# Side-chain changes in a minibinder against a cyclic di-GMP-binding protein

The surface covered by the binder was an exposed β-strand, with its neighbouring strands and loops, on a cyclic di-GMP-binding protein from Gammaproteobacteria. All structures and binding outcomes described here came from computation, not experiment.

Target sequence: MTLRGFKPSGVIEFGVRSDEVVTQSTLNLQYTPSPSLIPVQSHLKVFLNDQLMGVQTIEKDQLGKPNQLKMAIDPRYITDFNRIRLEFVGHYQNVCENPANSTLWLEVGKGSSLSLTVQKLPLE

Starting binder, 66 residues: GGYRYRISLFYEDDPDIVRIRLIDQDGNVYLFRYDRRTRTLTALDENGERVRRNAHAEYIRPTADR

Here is the predicted structure of the unmutated complex.
């Protein structure tokens, strides 16, 4: 998916069965920041069910190429229905930015995954 | 008893397709493809090809009575 200045958010949904408990969750993101971004000022926020899980600052040596992020997702906030929201905060110049600028983007690639360690509950 | 497993959801360019890897507590690996449009779960082999119907042992899950 491509995140842009005018559409900076992407949503990933997943469910958890009522007879299962998630004990560990890890988001693995493959992302390519536009080569035009200002490093450090540009970043990627990750939310689970409106709770901030982390912020990845975009560094200079990451620009224009694929990068990997491994981020823990706190299982205490996981429910039966879950939304992970990725929010791109991008800057390409210091003043007078146009959110529709074609160089203002971050690509989230198909190398991305969500890994869950699941404990199945005993039946009753 | 319960039991523990690790499941990974791999996202594709097609938003209606999810690739799944399940690793059970004994270390056995199972691969699937889920189609959200048809709600169809397809078991895959290590090459990503559909598993034949007669290879059904890899589908067996413990029942509550076991």
């Amino acid at each position: 998916m491509t995140l842009r200045g005018f559409k900076p958010s992407g949503v990933i949904e997943f469910g958890v069965r009522s007879d299962e408990v998630v004990t560990q969750s890890t988001l693995n993101l493959q992302y390519t920041p536009s080569p035009s971004l200002i490093p450090v000022q540009s970043h990627l926020k990750v939310f689970l069910n409106d709770q901030l899980m982390g912020v990845q600052t975009i560094e200079k040596d990451q620009l224009g190429k694929p990068n990997q992020l491994k981020m823990a997702i706190d299982p205490r906030y996981i429910t039966d229905f879950n939304r992970i929201r990725l929010e791109f905060v991008g800057h390409y110049q210091n003043v007078c930015e146009n959110p529709a600028n074609s160089t203002l983007w971050l690509e989230v690639g198909k190398g991305s995954s969500l890994s869950l360690t699941v404990q199945k509950l005993p039946l009753e | 008893g319960g039991y523990r497993y690790r499941i990974s959801l791999f996202y594709e360019d097609d938003p209606d397709i999810v690739r799944i890897r399940l690793i059970d507590q004994d270390g056995n690996v199972y691969l699937f493809r889920y189609d959200r449009r048809t709600r169809t779960l397809t078991a895959l082999d290590e090459n990503g090809e559909r598993v034949r119907r007669n290879a059904h042992a890899e589908y067996i899950r413990p029942t509550a009575d076991r």

The binder's first strand ran antiparallel to target residues 112–120, joined to them by backbone hydrogen bonds. Each mutant was made from, and compared with, the best design so far, called the incumbent.

## Mutant 1: Ser8Phe

Binder Ser8, in the first strand, hydrogen-bonded to target Ser115. With Ser8Phe, computed binding went down sharply, and the starting design remained the incumbent. The mutant could not be placed reliably on the target. Phenylalanine has no hydroxyl to offer Ser115, and its ring may have been too bulky for the paired strands.

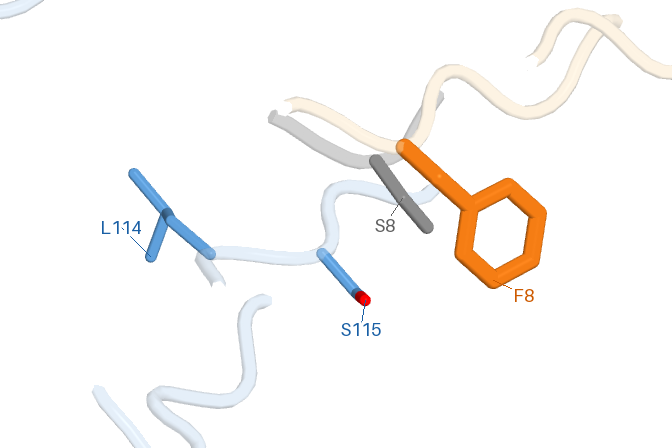
Ser8Phe overlaid on the earlier pose near target Leu114 and Ser115, with the old side chain gray, the new one orange and target residues blue. Dashes in these pictures mark polar contacts in a single prediction; a bond that most other predictions lack is treated as absent in the text.

## Mutant 2: Tyr3Trp/Leu9Tyr

Both changes lay in the binder's first strand. Tyr3 rested against target Lys120 and made backbone hydrogen bonds with it and Gln119, while Leu9 paired with the backbone of target Leu114. Computed binding fell steeply, and the pair was discarded. No dependable pose emerged. Either larger side chain could have disturbed the strand pairing, but their effects were not separated.

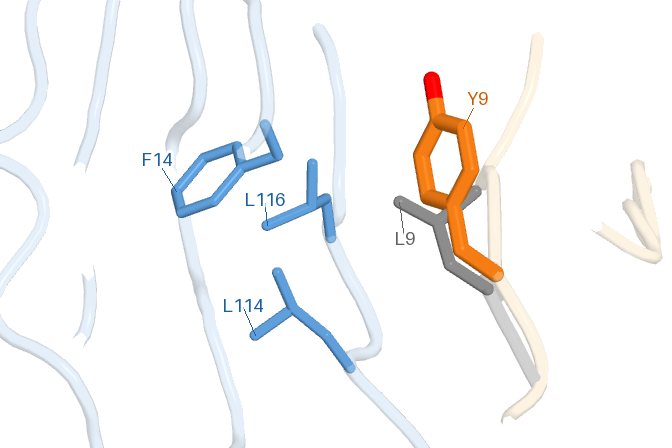
Leu9Tyr overlaid on the earlier pose, with target Phe14, Leu114 and Leu116.

## Mutant 3: Ser8Thr/Tyr11Phe

Binder Ser8 bonded to target Ser115. Tyr11, in the loop after the first strand, touched target Ile12 and Ser113 and paired with the backbone of Ser112. Computed binding went up, making this mutant the incumbent.

Thr8 retained the hydrogen bond. Phe11 kept the tyrosine's contacts and also packed against target Ser112 and Leu114. Removing the hydroxyl plausibly suited the ring to nonpolar surroundings, although neither change was tested alone.

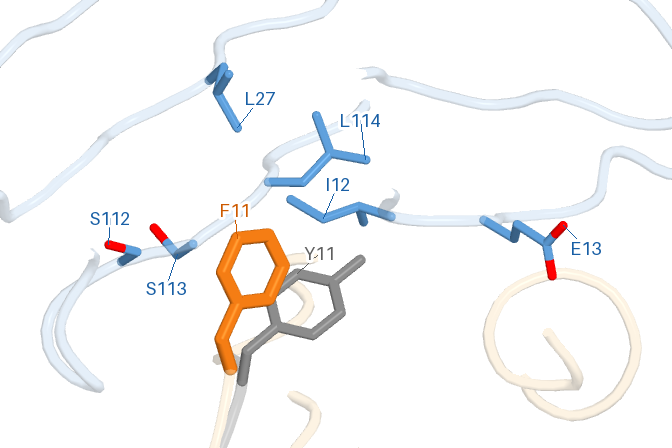
Tyr11Phe with target Ile12, Leu27, Ser112, Ser113 and Leu114.

## Mutant 4: Phe11Met/Glu58Met

Binder Phe11 sat against target Ile12 and residues 112–114, whereas Glu58, in the helix, only grazed target Arg17. Computed binding stayed about level, so the incumbent stood.

Met11 kept the backbone bond and packing with target Ser112 but otherwise shifted toward Val108 and Lys110. Met58 remained marginal. Elsewhere, binder Tyr3 met target Lys120 and binder Thr63 met target Glu13. The new contacts may have offset those lost with the ring.

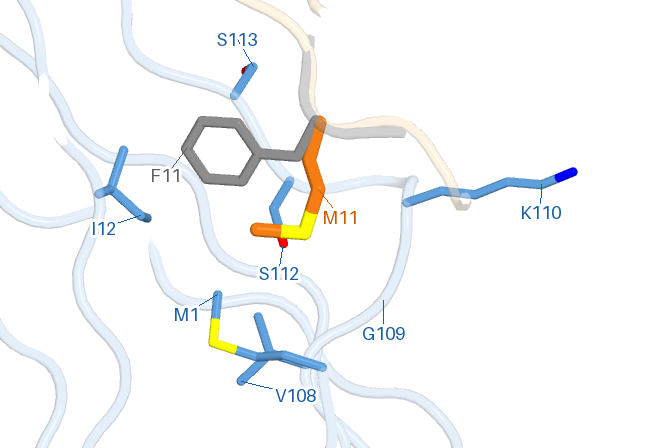
Phe11Met with target Ile12, Val108, Lys110 and Ser112.

## Mutant 5: Tyr59Ile

Tyr59, in the binder's helix, leaned on target Lys120. Computed binding went down with Tyr59Ile, and the change was dropped. Ile59 made only glancing contact with target Arg17, although binder Tyr3 picked up contact with Lys120. A shorter, β-branched side chain probably reached the target less well from this position.

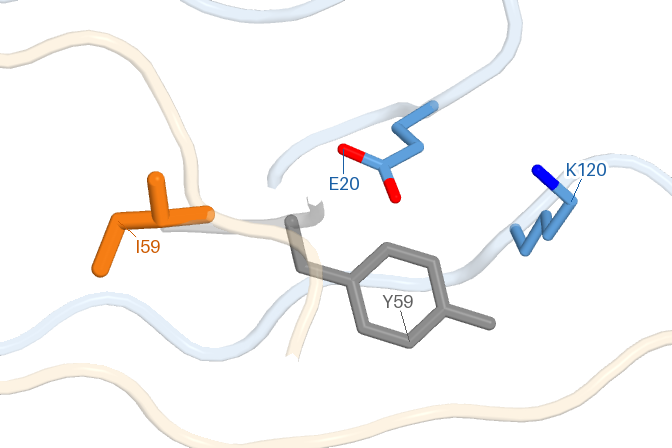
Tyr59Ile with target Glu20 and Lys120.

## Mutant 6: Tyr5His/Pro62Ser

Binder Tyr5, in the first strand, hydrogen-bonded to target Glu20 and met Val118 through both backbone and side chain. Pro62, in the helix, lay against target Arg17. Computed binding rose, and both changes were carried forward.

His5 kept only the backbone pairing, but binder Tyr3 took over the bond to Glu20 and packed against it and Lys120. Ser62 hydrogen-bonded to Arg17. Binder Ile7 and Tyr59 lost their packing with target Leu116 and Lys120, respectively. Replacing proline may also have relaxed the helix, but the gain could not be assigned to either change.

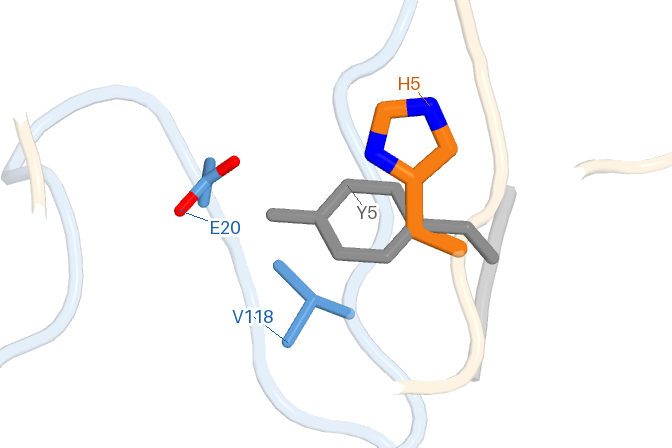
Tyr5His with target Glu20 and Val118.

## Mutant 7: His5Tyr/Phe11Leu

Binder His5 paired with the backbone of target Val118, and Phe11 contacted target Ile12, Leu27 and residues 112–114. The result was a large drop in computed binding, and the incumbent was retained.

Tyr5 regained its bond to target Glu20 and its packing with Val118, while binder Tyr3 lost hold of Glu20. Leu11 stayed with target Ser112 but traded the ring's other partners for Met1 and Val108. Either rearrangement, or their combination, could have been responsible.

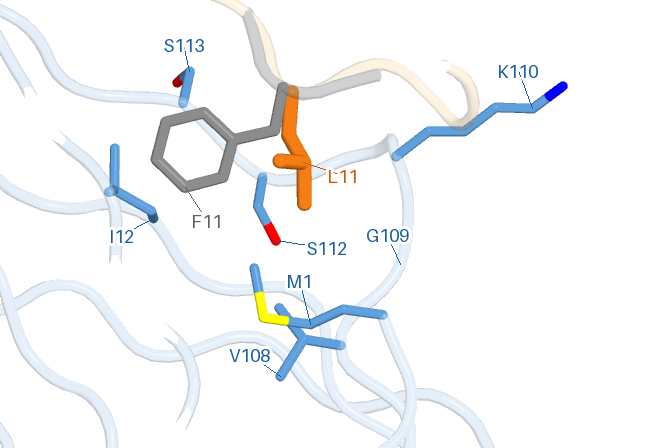
Phe11Leu with target Met1, Ile12, Val108 and Ser112.

## Mutant 8: Tyr59Met

In the incumbent, binder Tyr59 lay across target Arg17 and Glu20 and hydrogen-bonded to the latter. Tyr59Met left computed binding essentially unchanged and was not kept.

Met59 preserved the packing without the hydrogen bond. Binder Glu58 formed a salt bridge with Arg17, Ser62 exchanged its bond to Arg17 for packing, and Thr63 paired with the backbone of target Gly15. Taken with Tyr59Ile, this suggested that reach mattered more here than the hydroxyl.

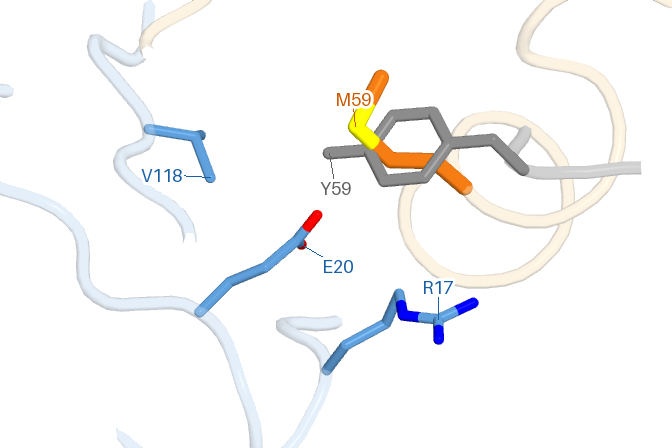
Tyr59Met with target Arg17, Glu20 and Val118.

## Mutant 9: Thr8Asp

Binder Thr8 hydrogen-bonded to target Ser115. On replacement with aspartate, computed binding went down, leaving the incumbent in place.

Asp8 still bonded to Ser115. Binder His5 gained packing with target Val118 and Thr63 a backbone bond to target Gly15, while Tyr3 lost its packing with target Glu20 and Ser62 its bond to target Arg17. A carboxylate is costly to strip of water, which may explain why it served less well than a neutral hydroxyl.

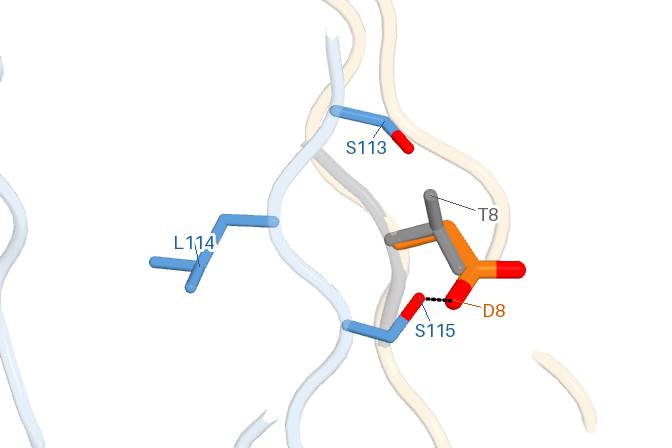
Thr8Asp with target Ser113, Leu114 and Ser115.

## Mutant 10: Arg66Asn

Arg66, the binder's C-terminal residue, formed a salt bridge with target Asp80. Computed binding held steady with Arg66Asn, which was not adopted. Asn66 hydrogen-bonded to the backbone of target Val16 instead. At a probably mobile chain end, one polar contact seemed about as useful as another.

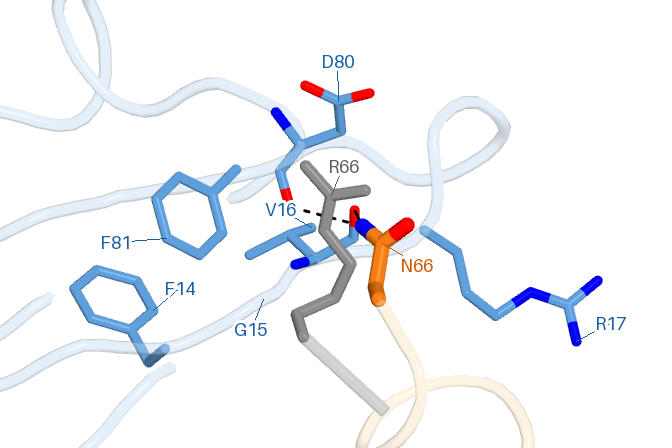
Arg66Asn with target Val16, Arg17, Asp80 and Phe81.

## Mutant 11: Gly1Ala

The binder's N-terminal Gly1 only brushed target Lys120 and Pro122. Adding a methyl group brought computed binding down, so glycine stayed. Ala1 made the same faint contacts, which left the decline unexplained.

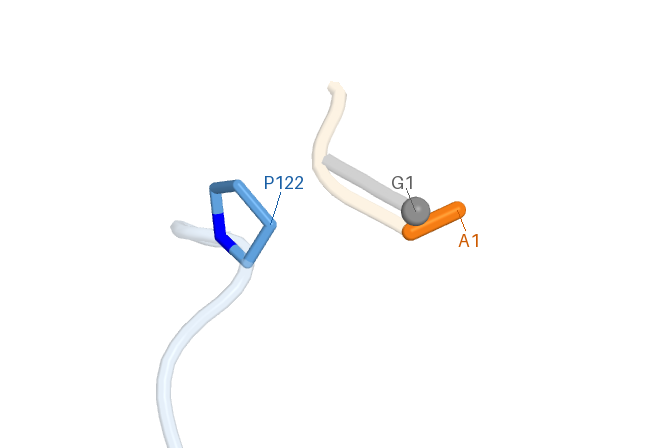
Gly1Ala beside target Pro122.

## Mutant 12: Phe11Lys

Binder Phe11 nestled among target Ile12, Leu27 and residues 112–114, with its backbone bonded to Ser112. Computed binding went far down with Phe11Lys, and the incumbent was unchanged. The mutant had no reliable placement on the target. A charged amine was probably a poor match for a patch lined with leucine and isoleucine.

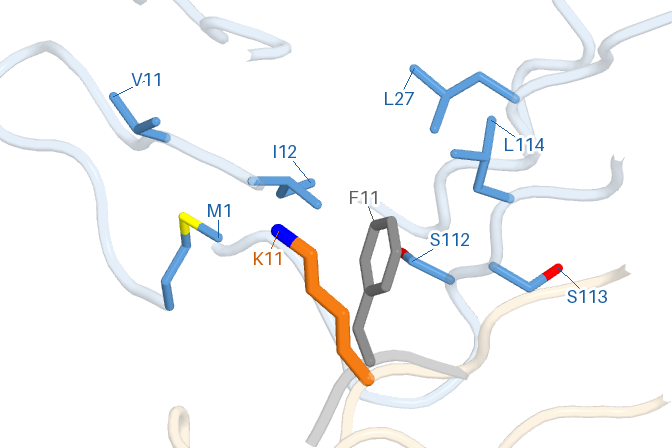
Phe11Lys overlaid on the earlier pose, with target Ile12, Leu27, Ser112 and Leu114.

## Mutant 13: Thr63Ile

Thr63, in the binder's helix, made only slight contact with target Gly15 and Arg17. Thr63Ile raised computed binding and became the incumbent.

Ile63 formed a backbone hydrogen bond with Gly15. Farther away, binder Ile7 gained target Val118 and Phe11 gained target Met1 and Leu29, while Phe11 lost target Leu114 and Ser62 lost its bond to Arg17. The Gly15 bond had appeared with threonine in mutants 8 and 9 without a net gain, so the larger nonpolar side chain probably contributed too, perhaps by seating the helix better.

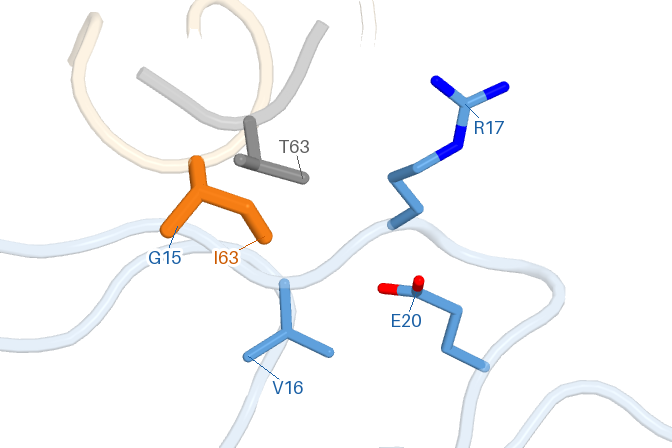
Thr63Ile with target Gly15, Val16, Arg17 and Glu20.

## Mutant 14: Phe11Met/Arg19Trp

Binder Phe11 now occupied a pocket formed by target Met1, Ile12, Leu27, Leu29, Leu86, Val108, Ser112 and Ser113. Arg19, in the binder's second strand, skimmed target Lys110. Computed binding declined, and neither change was kept.

Met11 kept the Ser112 backbone bond but did not reach the leucines or Ser113. Trp19 found no stable partner, and binder Asp13 lost a salt bridge with Lys110. Because methionine had been tolerated in mutant 4, the cost may have come from Trp19 or from giving up a now better-seated ring.

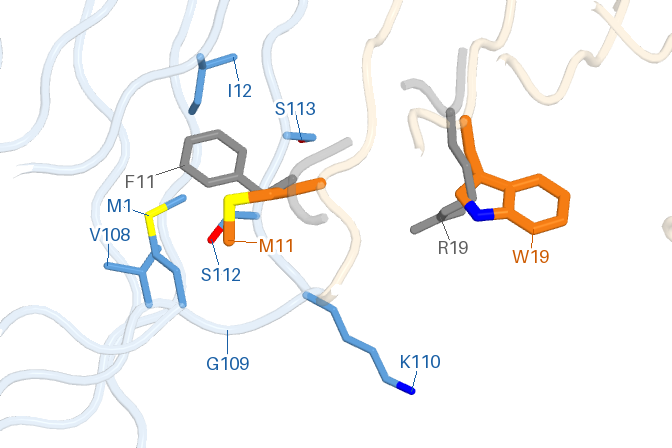
Phe11Met/Arg19Trp, with target Met1, Ile12, Val108, Lys110 and Ser112.

## Mutant 15: Phe11Leu/Ser62Thr

Binder Phe11 filled the same pocket, and Ser62 rested against target Arg17. There was no appreciable shift in computed binding, and the incumbent remained.

Leu11 held only target Met1, Val108 and Ser112, backbone bond included, while Thr62 lightly touched target Gly15 and Arg17. The contacts did not explain why this thinner packing cost nothing. The result did suggest that leucine's effect depended on context, given the steep fall in mutant 7.

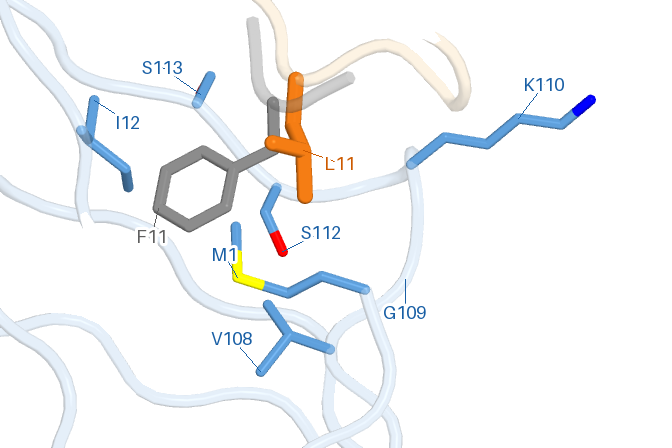
Phe11Leu with target Met1, Ile12, Val108 and Ser112.

## Mutant 16: His5Tyr/Thr8Ser

These changes restored starting residues in the binder's first strand, where His5 paired with the backbone of target Val118 and Thr8 bonded to target Ser115. Computed binding went up, and this mutant took over as the incumbent.

Both bonds survived, and Tyr5 added packing against Val118. Binder Tyr3 lost its packing with target Glu20 but, unlike in mutant 7, kept its hydrogen bond. The larger ring may have covered the valine better, though a contribution from Ser8 could not be excluded.

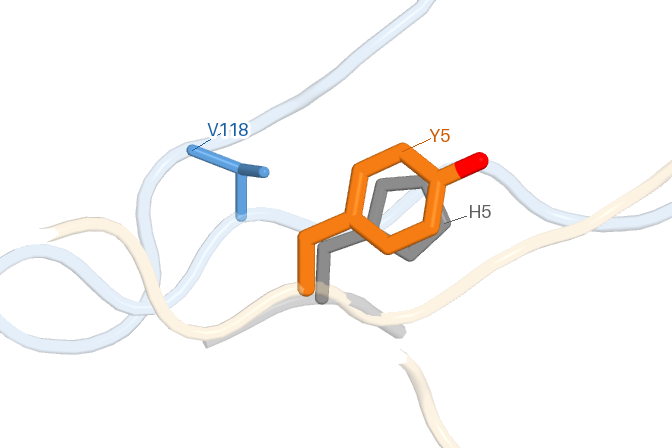
His5Tyr beside target Val118.

## Mutant 17: Ile63Thr

Binder Ile63 lay against target Gly15 and hydrogen-bonded to its backbone. Returning it to threonine sent computed binding sharply down, so isoleucine was retained.

Thr63 merely grazed target Gly15 and Arg17. Binder Tyr3 lost its bond to target Glu20, Leu9 lost target Phe14 and Phe11 lost target Met1, while Arg4 gained target Gln119. Together with mutant 13, this implied that Ile63 steadied the interface well beyond its own contact.

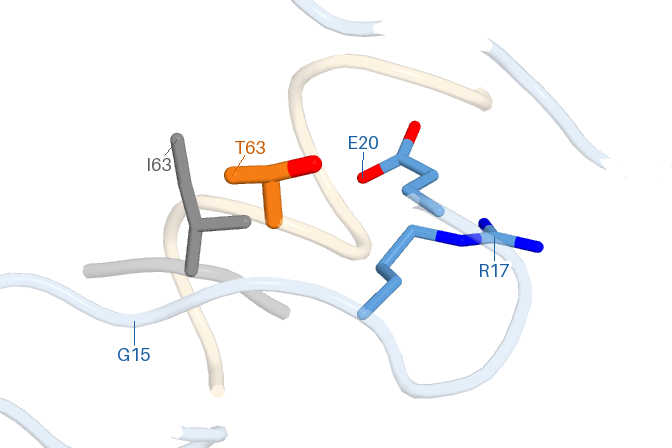
Ile63Thr with target Gly15, Arg17 and Glu20.

## Mutant 18: Arg6Val

Arg6, in the binder's first strand, made only marginal contact with target Leu116 and Thr117. Computed binding was about the same with Arg6Val, and the incumbent stood. Val6 was equally peripheral, suggesting that the interface asked little of this side chain.

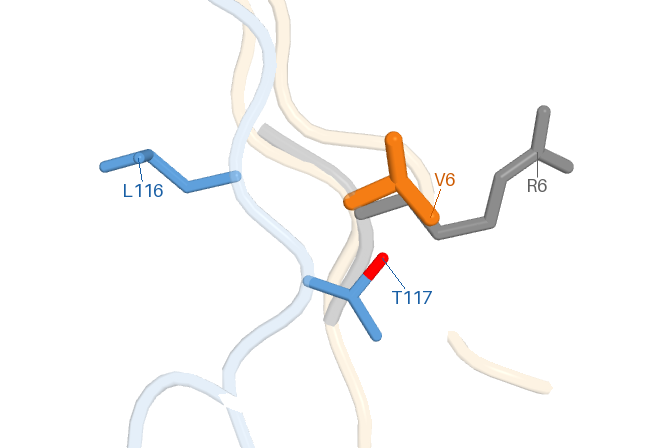
Arg6Val with target Leu116 and Thr117.

## The best design and the target's preferences

Mutant 16 was the best design overall. It differed from the start by Tyr11Phe/Pro62Ser/Thr63Ile, with far higher computed binding and a confidently predicted interface.

Final sequence: GGYRYRISLFFEDDPDIVRIRLIDQDGNVYLFRYDRRTRTLTALDENGERVRRNAHAEYIRSIADR

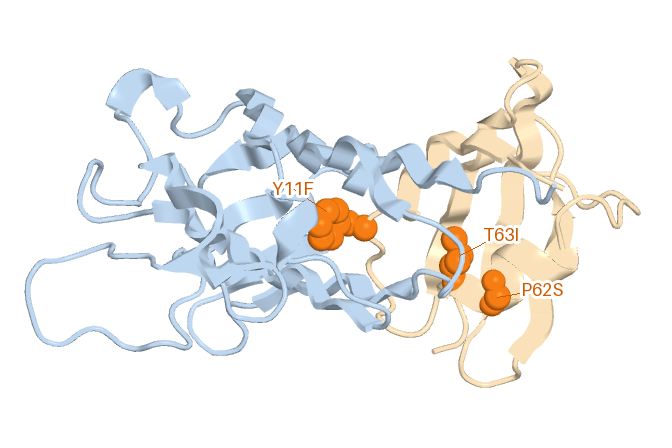
The final complex, with the target pale blue, the binder pale orange and side chains differing from the start as orange spheres.

The predictions favored a binder that paired edge to edge with the target's strand, through backbone bonds from binder positions 3, 5, 7, 9 and 11 to target Lys120, Val118, Leu116, Leu114 and Ser112. In the best design, binder Tyr3 also bonded to target Glu20, Tyr5 and Ile7 covered target Val118, and Leu9 met target Ile12 and Phe14. Position 8 suited a small, neutral hydroxyl facing target Ser115. Position 11 suited a hydrophobic residue, with phenylalanine filling the pocket most fully and methionine or leucine tolerated only in some combinations.

On the helix, the best-supported preference was for isoleucine at binder position 63, against target Gly15. Position 59 favored a long side chain, tyrosine or methionine, across target Arg17 and Glu20, and serine at 62 was carried along without being tested alone. Binder positions 6 and 66 accepted the substitutions tried. The predictions argued against phenylalanine or aspartate at 8, lysine at 11, isoleucine at 59, threonine at 63, alanine at 1, and enlarging positions 3 and 9 together.